# A helical minibinder against a Paenibacillus cyclophilin-like domain

The starting design was a 79-residue minibinder that laid its third helix across strands and loops of a cyclophilin-like domain-containing protein from Paenibacillus, with support from its second helix. All structures and binding effects described here were predicted computationally, not observed experimentally.

Target sequence: MQITVQSNENTIVFELNNSRAVKDLINQLPIFIEVQNYSDNEKIFYPPQPLDTSDAPEATGSFGSLAYYAPWDDVVMLYGSFRPSPGSGLYELGHAISGSENIRNLTGTIKVSSGQ

Starting binder: ESEMEKTLRAIRELIEKYEKKKISPKLRKKLEKLKQALKDFEEAGGKYERLYAGLVENFKRFAWAGEQEDKEQAAAANN

Along binder helix 3, Arg50 formed a salt bridge with target Glu58, Gly54 made a backbone hydrogen bond with target Gly87, and Arg61 paired with target Glu42 amid aromatic side chains. Binder Trp64 covered target Asn37, Tyr38 and Ser39, while lysines on helix 2 reached target Tyr46, Pro71 and Trp72. Each round mutated the incumbent, the best design up to that point.

## Round 1: K33N and N58E

Together, K33N and N58E were predicted to destabilize the complex. Binder Lys33 had hydrogen-bonded to the backbone of target Pro71, and binder Asn58 through its backbone to target Tyr69. The variant could not be placed reliably, so shorter reach and added negative charge remained only possible causes.

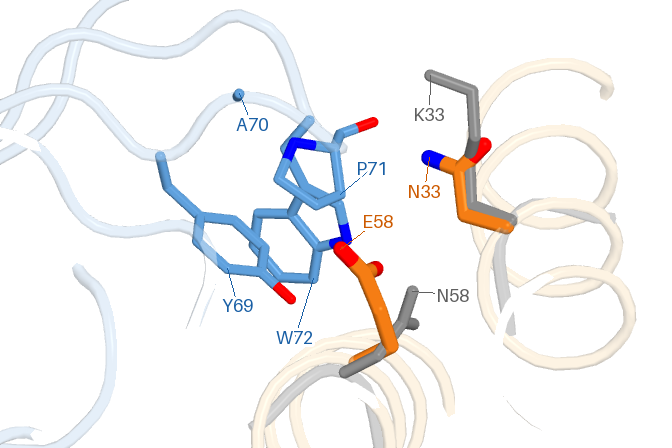
N58E and K33N are overlaid on the earlier pose, with old side chains gray, new ones orange, and target Tyr69, Pro71 and Trp72 blue. Each close-up shows one of several predicted models, with close polar atoms joined by dashes; only those that persist from model to model count as bonds in the text.

## Round 2: E57R and R61Q

With E57R and R61Q, the modelled interaction got weaker. Binder Glu57 had rested against target Tyr69, Ser88 and Leu90. The new binding geometry was uncertain, but neutral glutamine could not have kept the salt bridge to target Glu42.

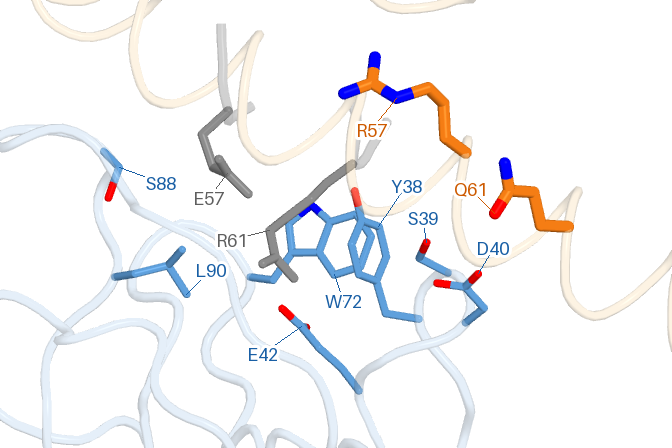
E57R and R61Q are superimposed on the earlier pose near target Tyr38, Glu42, Trp72 and Leu90.

## Round 3: E57R and A65D

The E57R and A65D variant was expected to be a weaker binder. No dependable pose emerged. Binder Ala65 had touched target Trp72, whose ring may be a poor neighbor for a carboxylate, although the charge reversal at binder position 57 could also have been responsible.

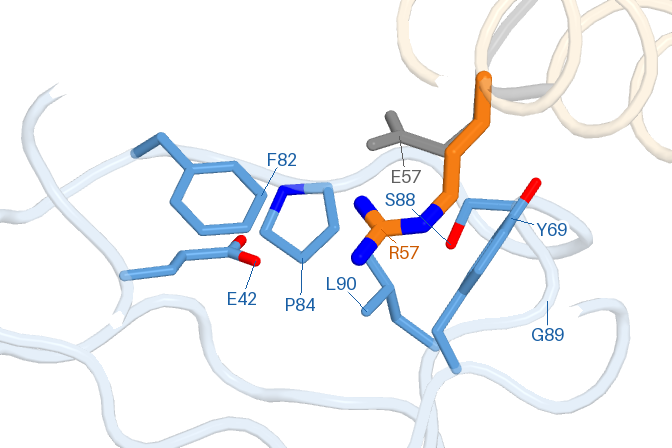
E57R is overlaid on the earlier pose beside target Glu42, Tyr69, Ser88 and Leu90.

## Round 4: A53V and F62W

A53V with F62W made the design less likely to bind, by the model. Binder Ala53 had sat against target Ser85, while binder Phe62 only grazed target Trp72. Either larger side chain might have caused crowding, but the variant's placement was unresolved. The starting design remained the incumbent.

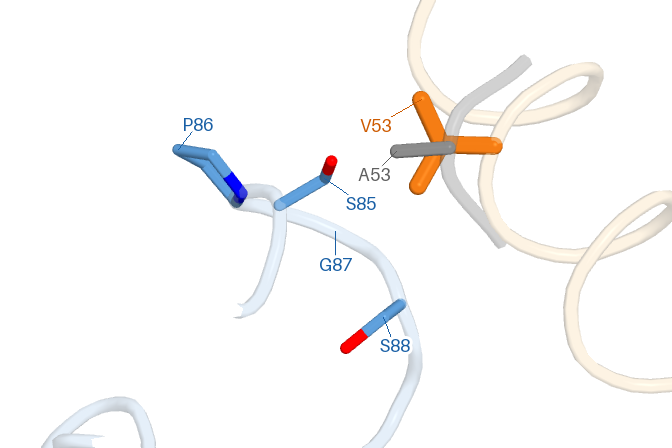
A53V is shown with target Ser85, Pro86, Gly87 and Ser88.

## Round 5: M4K and A65F

M4K and A65F were predicted to stabilize the complex greatly, and both were carried forward. Whereas binder Ala65 had reached only target Trp72, Phe65 also met target Tyr38 and Ile44. Binder Lys33 and Phe62 settled against that tryptophan too. Filling a hydrophobic patch with an aromatic ring was a plausible explanation, since binder position 4 made no persistent contact, but neither mutation was tested alone.

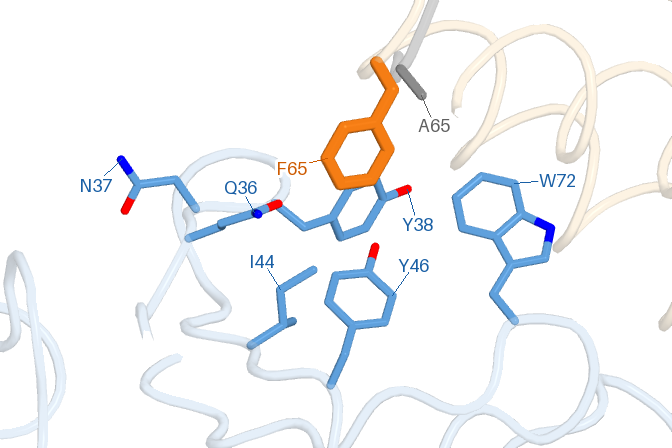
A65F is shown among target Tyr38, Ile44, Tyr46 and Trp72.

## Round 6: E13K and E67K

The modelled interaction got stronger with E13K and E67K, and this variant became the incumbent. Neither position engaged the target consistently before or after. The binder's net charge became more positive, but direct contacts did not explain the gain.

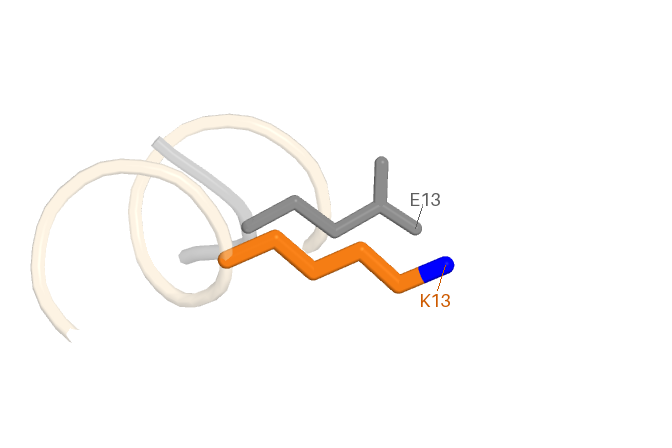
E13K is shown with no target residue close enough to draw.

## Round 7: R61V and F62L

Combining R61V and F62L gave what was expected to be a much weaker binder. Binder Arg61 had lain against target Tyr38, Tyr69, Trp72 and Leu90 while pairing with target Glu42, and binder Phe62 had touched target Trp72. No reliable arrangement was found. Valine lacks arginine's reach and charge, a likely cost that could not be separated from that of F62L.

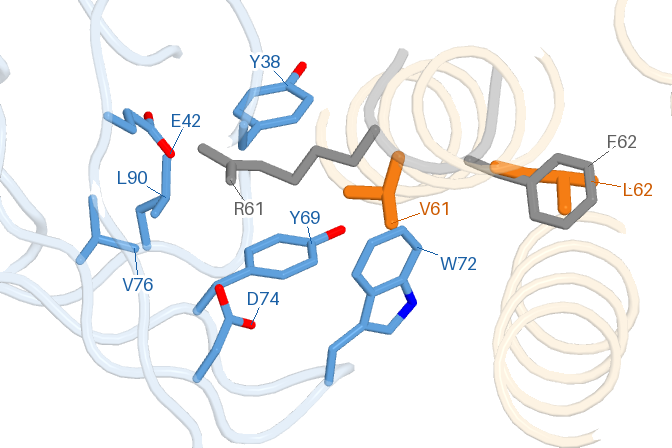
R61V and F62L are laid onto the earlier pose near target Tyr38, Glu42, Tyr69 and Trp72.

## Round 8: K71E

K71E was predicted to destabilize the complex. Neither side chain held a steady contact, so the interface offered no explanation. A preference for positive charge would fit this result and round 6, but remained conjecture.

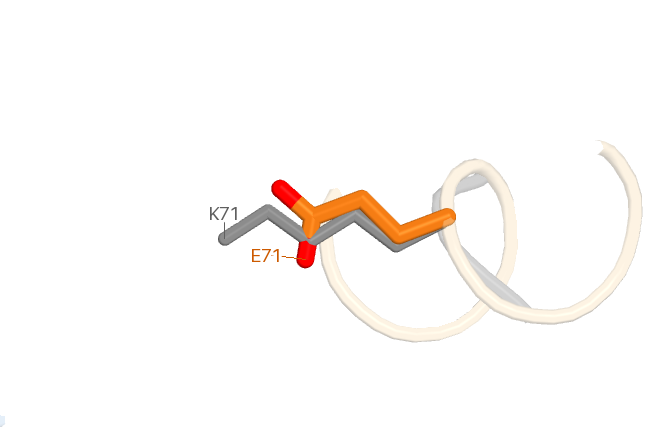
K71E is shown without any nearby target residue.

## Round 9: W64Y and F65Y

By the model, the W64Y and F65Y variant was far less likely to bind. Binder Tyr64 kept target Tyr38 and Ser39 but lost the tryptophan's packing against target Asn37. Binder Tyr65 retained its aromatic neighbors and hydrogen-bonded to that asparagine's backbone, and binder Asn58 gained contact with target Trp72. These additions apparently could not offset a smaller ring at 64, a hydroxyl in a hydrophobic patch, or both.

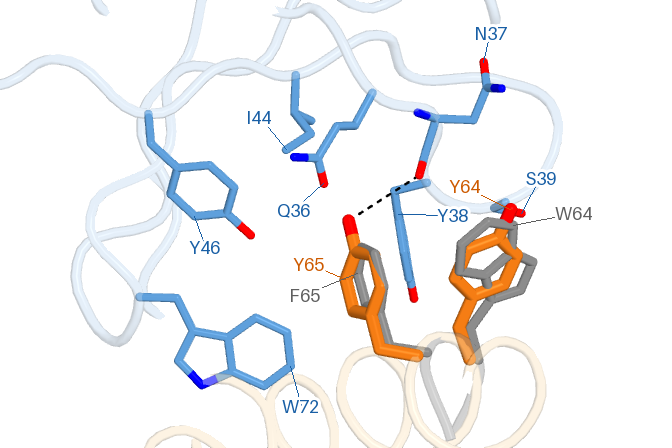
F65Y and W64Y are shown against target Asn37, Tyr38, Ser39 and Trp72.

## Round 10: K60D

K60D made the modelled interaction much weaker. Binder Lys60 had merely brushed target Tyr38, too little to explain the loss, and the variant had no trustworthy pose. Aspartate's negative charge or its low helix propensity may have mattered.

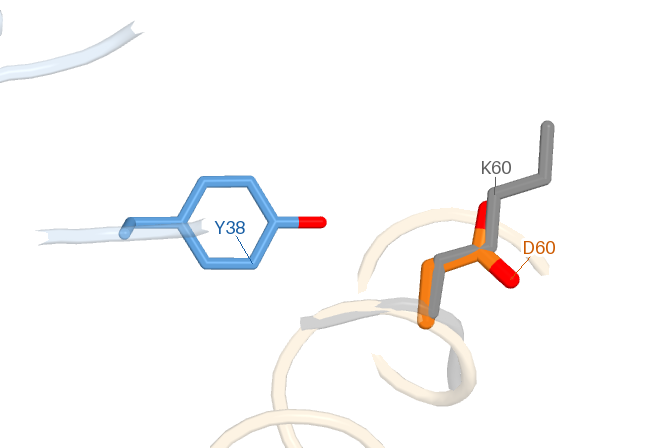
K60D is overlaid on the earlier pose next to target Tyr38.

## Round 11: E57S and F65V

E57S and F65V were predicted to destabilize the complex severely. Binder Ser57 gained hydrogen bonds to target Tyr69 and the Ser88 backbone but no longer reached target Leu90. Binder Val65 kept target Trp72 and lost target Tyr38.

Elsewhere, binder Lys33 left target Trp72 for a salt bridge with target Asp73, binder Asn58 hydrogen-bonded to that tryptophan, and binder Arg61 added a salt bridge to target Asp74. New polar contacts again seemed a poor exchange for packing.

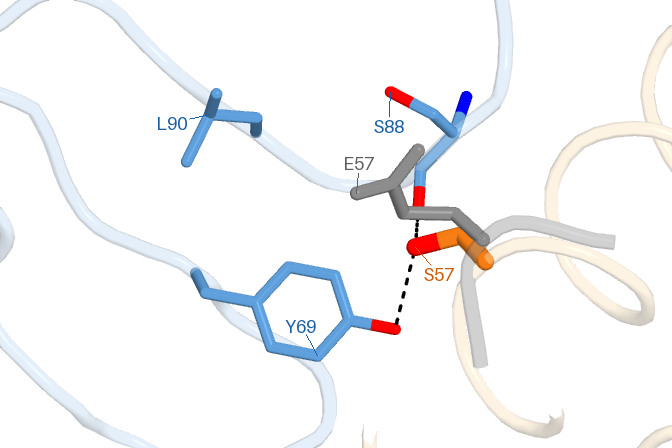
E57S is shown with target Tyr69, Ser88 and Leu90.

## Round 12: G54K and W64N

With G54K and W64N, the design was expected to be a far weaker binder. Its position on the target was uncertain. Lysine may have obstructed the close backbone approach of binder Gly54 to target Gly87, and asparagine probably could not cover the surface beneath binder Trp64.

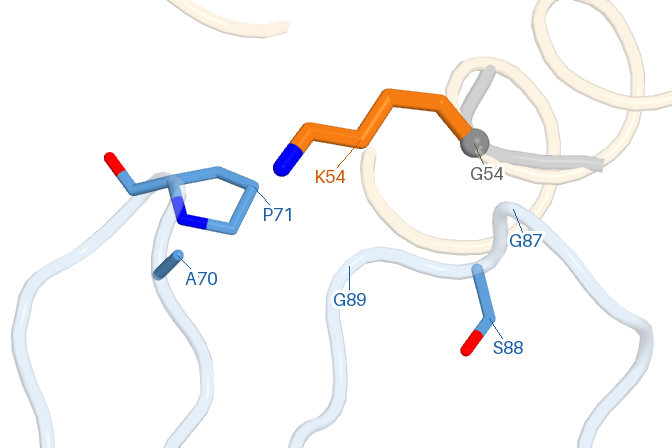
G54K is superimposed on the earlier pose near target Pro71, Gly87 and Ser88.

## Round 13: R50K

The modelled interaction weakened with R50K. Binder Lys50 still touched target Gly87 but lost both the salt bridge to target Glu58 and the packing against target Pro86. Because charge was conserved, arginine's longer reach and flat guanidinium group appeared to matter.

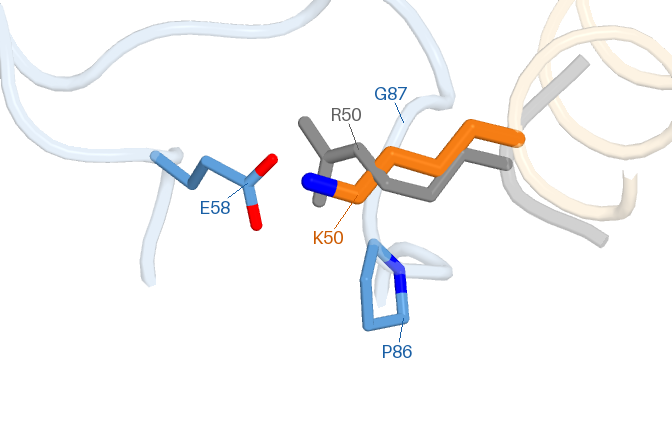
R50K is shown beside target Glu58, Pro86 and Gly87.

## Round 14: K30Q

K30Q left the design much less likely to bind, by the model. Binder Lys30 had hydrogen-bonded to target Tyr46 and leaned on target Trp72. Although the variant could not be confidently positioned, the result suggested that a long, positive side chain suited these rings better than a neutral amide.

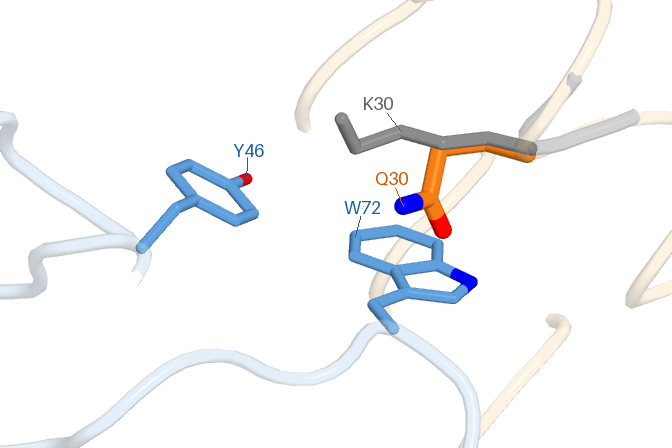
K30Q is laid onto the earlier pose beside target Tyr46 and Trp72.

## Round 15: Y48D

The Y48D variant was expected to be a much stronger binder, and it replaced the incumbent from round 6. This binder loop position made no lasting target contact in either form, so contacts did not account for the result. Aspartate may have stabilized the start of helix 3. The gain also argued against a simple rule that more positive charge was better.

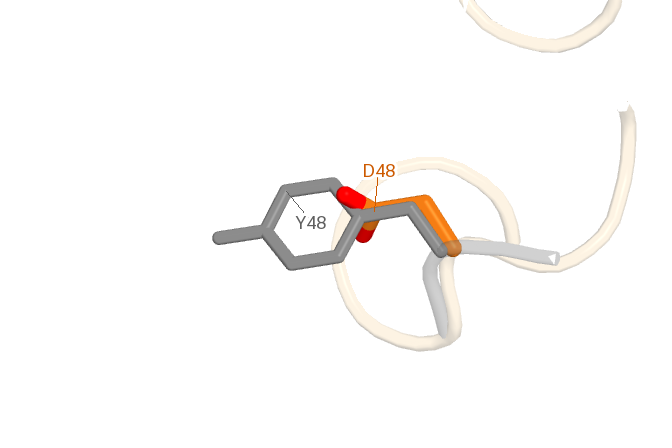
Y48D is shown with no target residue in drawing range.

## Round 16: K26W and F62L

K26W and F62L were predicted to destabilize the complex and were not kept. Binder Lys26 had skimmed target Gln36 and Tyr46, whereas Trp26 lay against target Trp72, which binder position 62 still only grazed. Binder Lys33 shifted from that target tryptophan to the target Pro71 backbone, and binder Arg61 gained a salt bridge to target Asp74. Meanwhile, binder Lys30 lost its hydrogen bond to target Tyr46, and binder Glu57 lost target Leu90. The bulky new ring may have displaced useful neighbors, though F62L could have contributed.

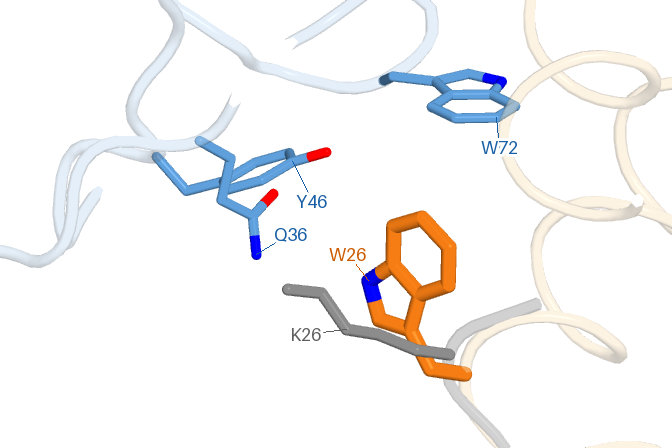
K26W is shown with target Gln36, Tyr46 and Trp72.

## The final design and the target's preferences

The best design came from round 15. It carried M4K, E13K, Y48D, A65F and E67K and was expected to be a far stronger binder than the starting design.

Final binder: ESEKEKTLRAIRKLIEKYEKKKISPKLRKKLEKLKQALKDFEEAGGKDERLYAGLVENFKRFAWFGKQEDKEQAAAANN

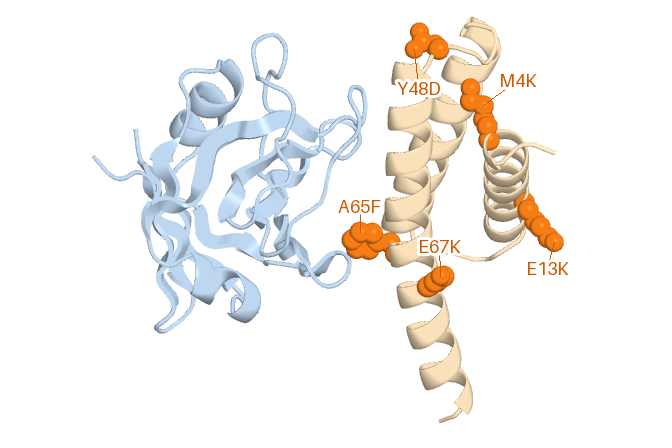
The final complex is shown with the target pale blue, the binder pale orange and the mutated side chains as orange spheres.

The predictions favored a helix presenting large aromatic side chains: binder Trp64 over target Asn37, Tyr38 and Ser39, and binder Phe65 against target Tyr38, Ile44 and Trp72. They also favored long, positive side chains that combined packing with a polar bond, namely binder Arg50, Arg61 and Lys30, facing target Glu58, Glu42 and Tyr46, respectively. Small binder residues, Ala53 and Gly54, fitted the target loop around Gly87, while binder Glu57 reached target Leu90. Of these interface positions, only 30 and 50 were tested singly.

Outside the main contacts, the predictions preferred aspartate to tyrosine at binder position 48, and lysine to the acidic residues tried at 60 and 71. They disfavored variants that shortened the binder's anchoring side chains, added bulk at 26, 53 or 54, or traded packing for extra polar bonds.